Designing a minibinder against a Phenylobacterium glaciei phosphatase

The target is a TIGR01244 family phosphatase from Phenylobacterium glaciei: MIEFRRVTDQLSVSPQITLEDLQRAADLGFKLVINNRPDGEDAAQPTSAQVETAAKAAGLAYAYIPVRGGPTQDQVAQERSILENSEGPVLAFCRSGTRSIITWSLGEAMDGARSRDELVELGQQAGYDLNGVLPASKVRAMAAKTGDHFWLSHSNQGMKWARGPRPAGPVRRARSWPS

The starting design is a 70-residue minibinder: PPPPDDAADLRDLMGMSPEELFQFLLILLIISGPEEFFQLMRRWMAGLSPEERERFEEIIRQVMEHARRQ

Backbone model:
């Protein structure tokens, strides 16, 4: 029986589930399943259509967000919106659960909701090592507190991160790459 | 035993379209800034073939070019 690995009160992740696991997820109180595994990665894997049918039969909502390697910005945003709007706990899966927890963790980091250390700890508690994927975040304290934007700017020493309200000068001019 | 699944599946990074890979790497750059971003990129590229590394480096150049134009 595959383990549904708790990350937070609202999210668990899992390796590839069976169709029978969808009723078990419903019985455990999950309200929605996210399938992060692209169809056709393994000949034996259930298709998204099969998972959707079984999820609906179990009374679960279903979303298909197929992540290959790592998520795009749109996929991170889509998954975050689903988690925010879900009526209860969500189960996400891919081949091993790794893409599912990465997609969630990048959404947390981009919003500044949790630090890298917090995300690594939650990952470890669920059985995933996020140290190799999550860079140290520069965003959390600034974005969460003030609504400031981060942007890249040019300086005498090359590209640098900046914080705070967008500067009027550099943003107003077209830039060319230095040679 | 199955290999450890300890990051984005590196075998699958090379299966991403250039546009998908660009968007994923841009997230990482936005979150971390260039110093931490390049440390991560060096670590990942160490596991790639020379051809895969060259492709990956080209996408990194495109991400940095995009970020400079912002």

All structures and effects on binding described here are computed predictions, not laboratory measurements.

1. Were the binder to carry Asp12→Thr, how would it fare against the starting design? Likely far worse. Asp12, in helix 1, forms a salt bridge with the target's Arg99, although it also sits near the like-charged Glu41. With neutral threonine there is no reliable binding pose, which suggests that the attraction matters more than the repulsion.

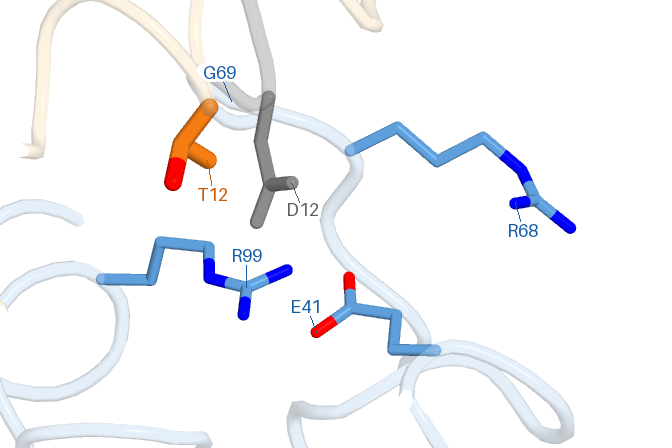
Asp12→Thr, with the old side chain in gray, the new one in orange, and target residues Glu41, Arg68, Gly69 and Arg99 in blue. These views use one predicted model apiece and draw its polar contacts as dashes; only those that persist from model to model count as bonds in the text.

2. What does Asp12→Ser do to affinity? It sharply reduces the predicted affinity, and this candidate cannot be placed with confidence either. Serine lacks threonine's branching, so the likelier shared cause is the missing charge opposite the target's Arg99. The starting design remains the current lead.

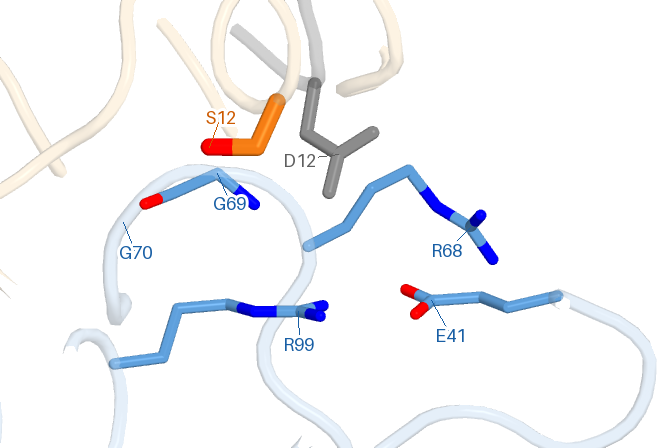
Asp12→Ser, shown with target residues Glu41, Arg68, Gly69, Gly70 and Arg99.

3. Is the Gln23→Ser candidate better, worse or the same as the current lead? Better, by prediction. Gln23, in helix 2, rests against the target's Thr72. Serine keeps that contact and adds a hydrogen bond to the backbone of target Gln73 as the binder shifts. Its short side chain may let the helix settle where the hydroxyl can reach. The swap is carried forward.

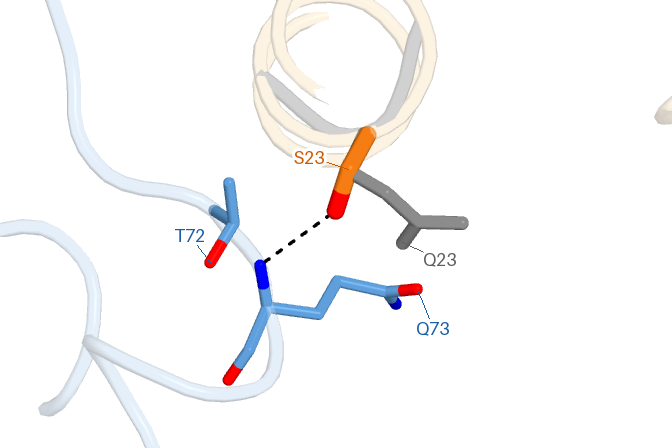
Gln23→Ser beside target residues Thr72 and Gln73.

4. How would the binder fare with Leu28→Thr? Likely far worse than the current lead. Leu28, in helix 2, only grazes the target's Leu106, Val133 and Pro135, yet threonine leaves no dependable pose. Such light contacts hardly explain the loss. A smaller, more polar residue that is less suited to helices may disturb the binder's own packing.

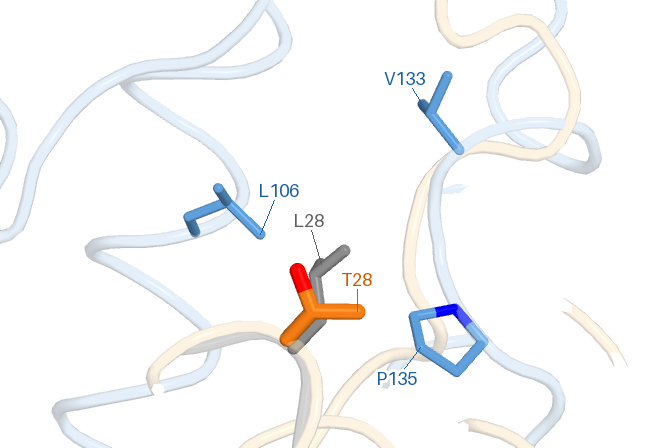
Leu28→Thr with target residues Leu106, Val133 and Pro135.

5. What happens to affinity with Asp6→Phe? It is predicted to rise greatly. Asp6, in helix 1, makes a salt bridge with the target's Arg95, hydrogen-bonds to its Ser96 and touches its Thr98. In a shifted pose, phenylalanine lies against target Ile102 and Val133 instead. Covering this hydrophobic patch apparently outweighs losing both the polar contacts and a hydrogen bond from binder Trp44 to the backbone of target Gly132. This candidate becomes the current lead.

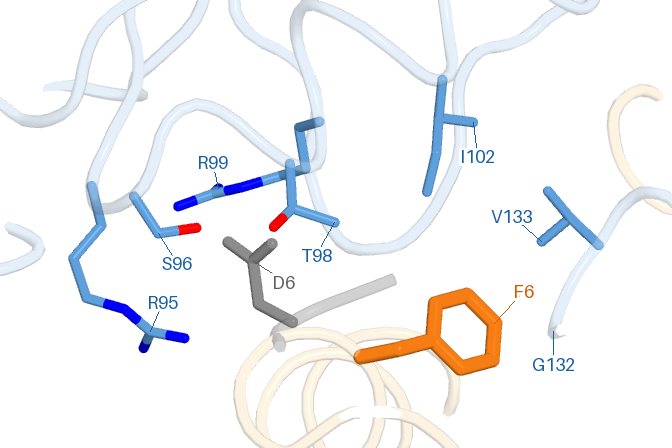
Asp6→Phe among target residues including Arg95, Ser96, Thr98, Ile102 and Val133.

6. Does Ser23→Leu + Leu26→Gln + Arg43→Ser bind better, worse or the same? Far worse, as modelled, with no trustworthy pose. Leucine cannot reproduce the Ser23 hydroxyl's bond to the backbone of target Gln73. The binder's Leu26 in helix 2 and Arg43 in helix 3 only brush target Gln73 and Gly132, respectively. The lost bond is a plausible cause, but the swaps cannot be judged separately here.

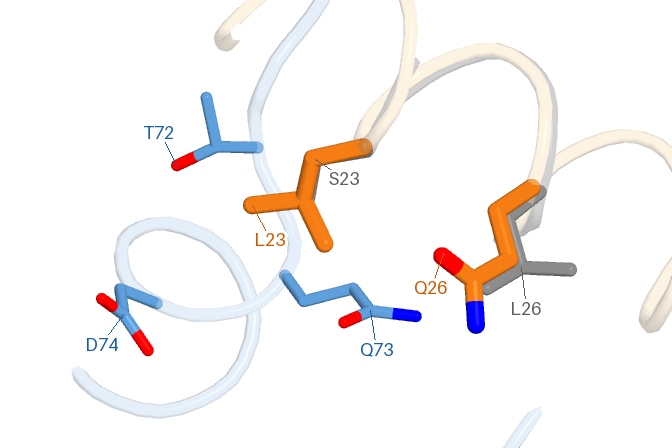
Ser23→Leu and Leu26→Gln with target residues Thr72, Gln73 and Asp74.

7. Were the binder to carry Leu40→Ser, how would it compare with the current lead? Likely far worse. Leu40, in helix 3, has only a glancing contact with target Gly132, too little to explain why the serine candidate finds no convincing placement. Perhaps the leucine's hydrophobic bulk helps hold the binder's helices together.

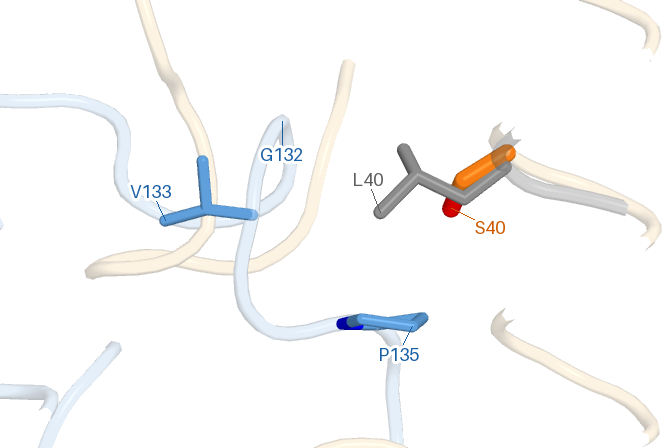
Leu40→Ser near target residues Gly132, Val133 and Pro135.

8. What does Phe6→Tyr + Phe24→Asp + Ser32→Asn do to affinity? The computed affinity drops steeply, and the pose becomes uncertain. In the current lead, Phe6 covers target Ile102 and Val133, Phe24 in helix 2 sits against target Gly70, Pro71 and Leu106, and the loop residue Ser32 skims target Val133 and Pro135. Putting a charge in Phe24's largely nonpolar site looks costly, though the other swaps may contribute.

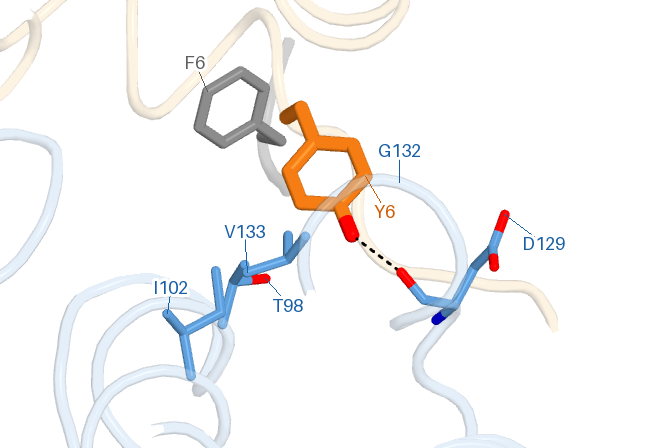
Phe6→Tyr with target residues Thr98, Ile102, Asp129, Gly132 and Val133.

9. Is Met16→Gln + Ile30→Lys + Gly33→Met better, worse or the same for binding? Better, the prediction says. In helix 1, Met16 lies along target Arg68, Gly69 and Gly70, whereas glutamine has no lasting partner. At the end of helix 2, position 30 trades packing against target Met110 for a backbone hydrogen bond to target Lys138. In the next loop, Gly33 hardly reaches target Trp161, while methionine leans on Lys138. The binder shifts, bringing its Pro3 and Leu40 onto target Val133 and its Glu36 onto target Ala136. The new contacts seem to outweigh the old, though no single swap can be credited. All three enter the current lead.

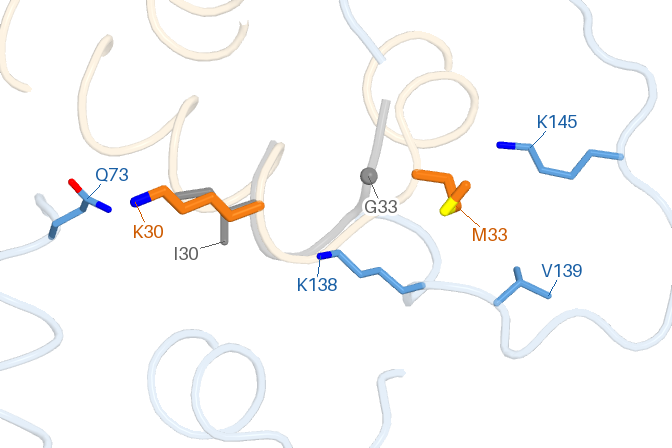
Ile30→Lys and Gly33→Met with target residues Gln73, Lys138, Val139 and Lys145.

10. How would a binder carrying Glu20→Gln fare? Likely far worse than the current lead. Glu20, in helix 2, forms a salt bridge with target Arg68 and touches target Thr72. Glutamine, similar in size but neutral, merely rests against Arg68. The pose moves, and binder Asp5, Phe6 and Trp44 lose contacts with target Thr98, Ile102 and Val133, respectively. The charge pair may help position the whole binder.

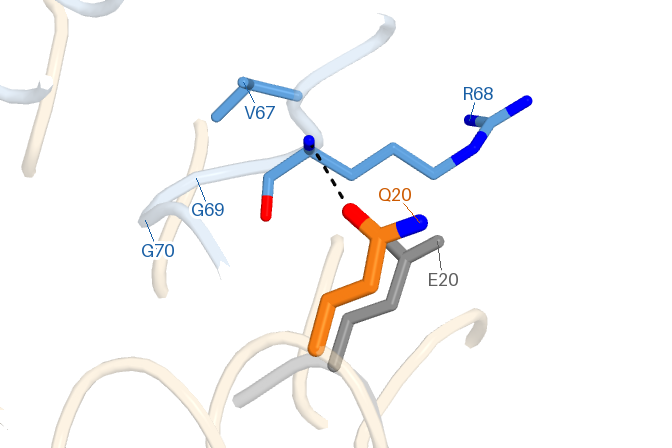
Glu20→Gln beside target residues Val67, Arg68, Gly69 and Gly70.

11. What is the effect of Met33→Thr on affinity? A large predicted reduction. The binder's Met33 lies against target Lys138, and with threonine no credible pose emerges. A long, flexible side chain can follow the hydrocarbon part of a lysine, and threonine is probably too short to do so.

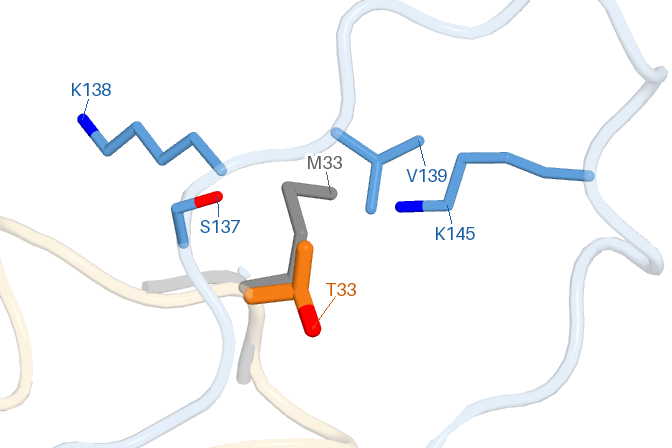
Met33→Thr with target residues Ser137, Lys138, Val139 and Lys145.

12. Is Leu26→Gln + Glu36→Asp + His66→Glu better, worse or the same as the current lead? Far worse, by prediction. Locally little changes: position 26 still grazes target Gln73, position 36 in helix 3 still meets target Ala136, and position 66 in helix 4 still lacks a stable target contact. Yet the binder shifts, and its Pro3, Asp5 and Asp9 lose their respective contacts with target Val133, Thr98 and Arg99. The contacts at the swapped positions do not explain this movement.

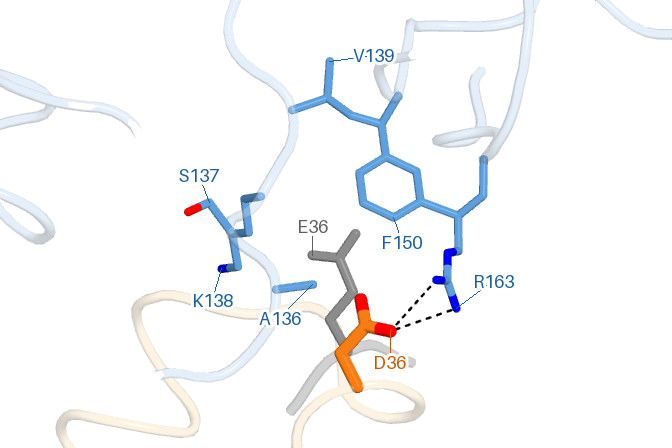
Glu36→Asp among target residues including Ala136, Lys138, Phe150 and Arg163.

13. Were the binder to carry Pro34→Ala + Glu36→Asp + Phe38→Leu, all in helix 3, how would it fare? Likely worse than the current lead. Neither residue at 34 holds a steady target contact, and position 36 stays against target Ala136, but leucine loses Phe38's contact with target Trp161. As the pose changes, binder Asp12 pairs with target Arg95, and binder Gln16 reaches target Arg68 and Gly69. Meanwhile binder Pro3 leaves target Val133, and binder Asp5 loses its bonds to target Ser96 and Thr98. The lost aromatic pairing may matter, but it is not tested alone.

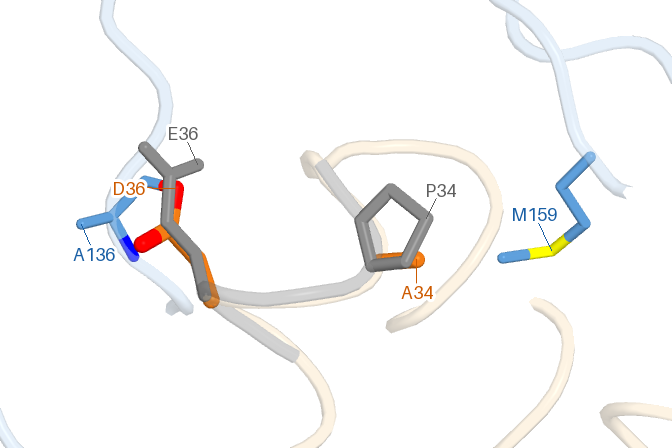
Glu36→Asp and Pro34→Ala with target residues Ala136 and Met159.

14. What does Leu26→Gln alone do to affinity? It greatly reduces the modelled affinity. Glutamine gains a hydrogen bond to target Gln73, which leucine only brushes, but the binder moves, again separating its Pro3 from target Val133 and breaking its Asp5 bonds to target Ser96 and Thr98. A local gain can apparently cost more elsewhere. This swap could also account for much of the loss in candidates 6 and 12.

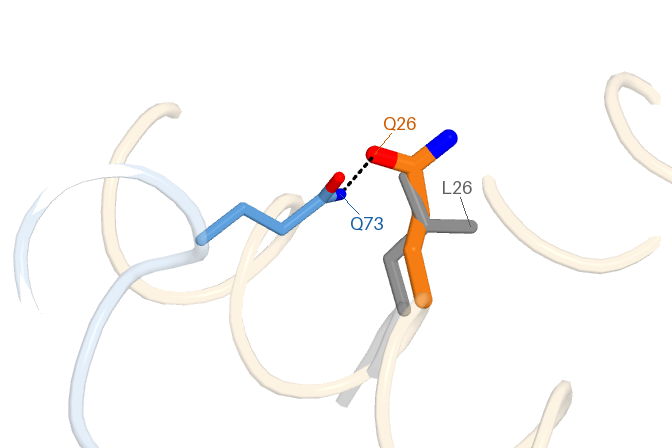
Leu26→Gln beside target residue Gln73.

15. Does Glu20→Leu + Phe24→Met + Glu57→Asp bind better, worse or the same? Far worse, as computed, and without a reliable pose. Leucine cannot form Glu20's salt bridge with target Arg68, and methionine lacks the flat ring that Phe24 sets against target Gly70, Pro71 and Leu106. In helix 4, Glu57 touches target Met159 and hydrogen-bonds to its backbone, which the shorter aspartate may not reach. Any of these could contribute.

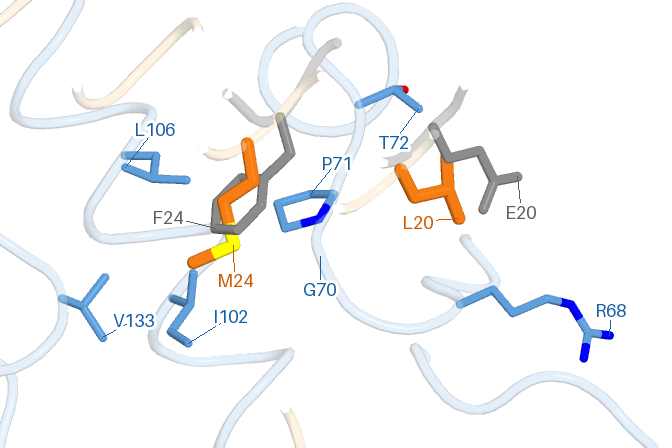
Phe24→Met and Glu20→Leu with target residues including Arg68, Gly70, Pro71, Thr72 and Leu106.

16. How would the binder fare with Glu20→Lys? Likely far worse than the current lead. Lysine keeps the contact with target Thr72 but puts a positive charge beside target Arg68. The pose shifts, binder Asp9 loses its salt bridge with target Arg95, and binder Leu40 leaves target Val133. Together with the glutamine result, this points to a need for negative charge at position 20.

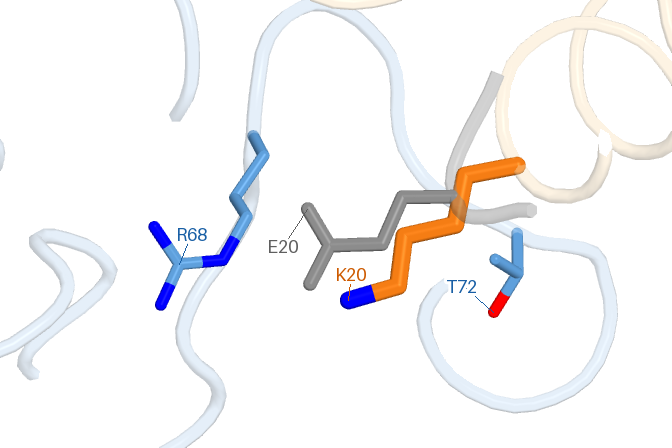
Glu20→Lys beside target residues Arg68 and Thr72.

The best design overall is candidate 9, which carries Asp6→Phe + Met16→Gln + Gln23→Ser + Ile30→Lys + Gly33→Met. It is predicted to bind far better than the start, with a confidently modelled interface.

Its sequence is: PPPPDFAADLRDLMGQSPEELFSFLLILLKISMPEEFFQLMRRWMAGLSPEERERFEEIIRQVMEHARRQ

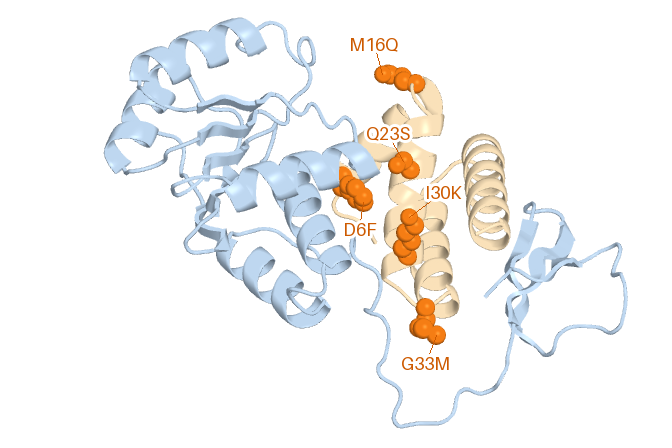
The whole final complex, with the target in pale blue, the binder in pale orange and the side chains that differ from the start as orange spheres.

What, then, does this target want from a binder? The predictions favor a hydrophobic center: phenylalanine at binder position 6 against target Ile102 and Val133, another at 24 against target Gly70, Pro71 and Leu106, and isoleucines at 27 and 31 along the target helix bearing Leu106, Ala109 and Met110. The binder's Leu28, Leu40 and Trp44 extend this surface over target Val133 and Pro135, while its long Met33 meets target Lys138 and its aromatic Phe38 meets target Trp161.

Around that center, they favor acidic side chains facing the target's arginines, with Glu20 opposite Arg68 and Asp9 opposite Arg95 and Arg99. Binder Asp12 also appears important in the starting design, although it is not among the final contacts. A small hydrogen-bonding residue suits position 23, next to the backbone of target Gln73. Further hydrogen bonds run from binder Asp5 to target Ser96 and Thr98, from the binder's backbone at 30 and 31 to target Lys138, and from binder Glu57 to the backbone of target Met159.

The predictions argue against neutralizing or reversing the charge at binder position 20, putting small polar residues at 28, 33 or 40, and placing glutamine at 26. They favor keeping the leucines at 26, 28 and 40 even where their contact with the target looks slight.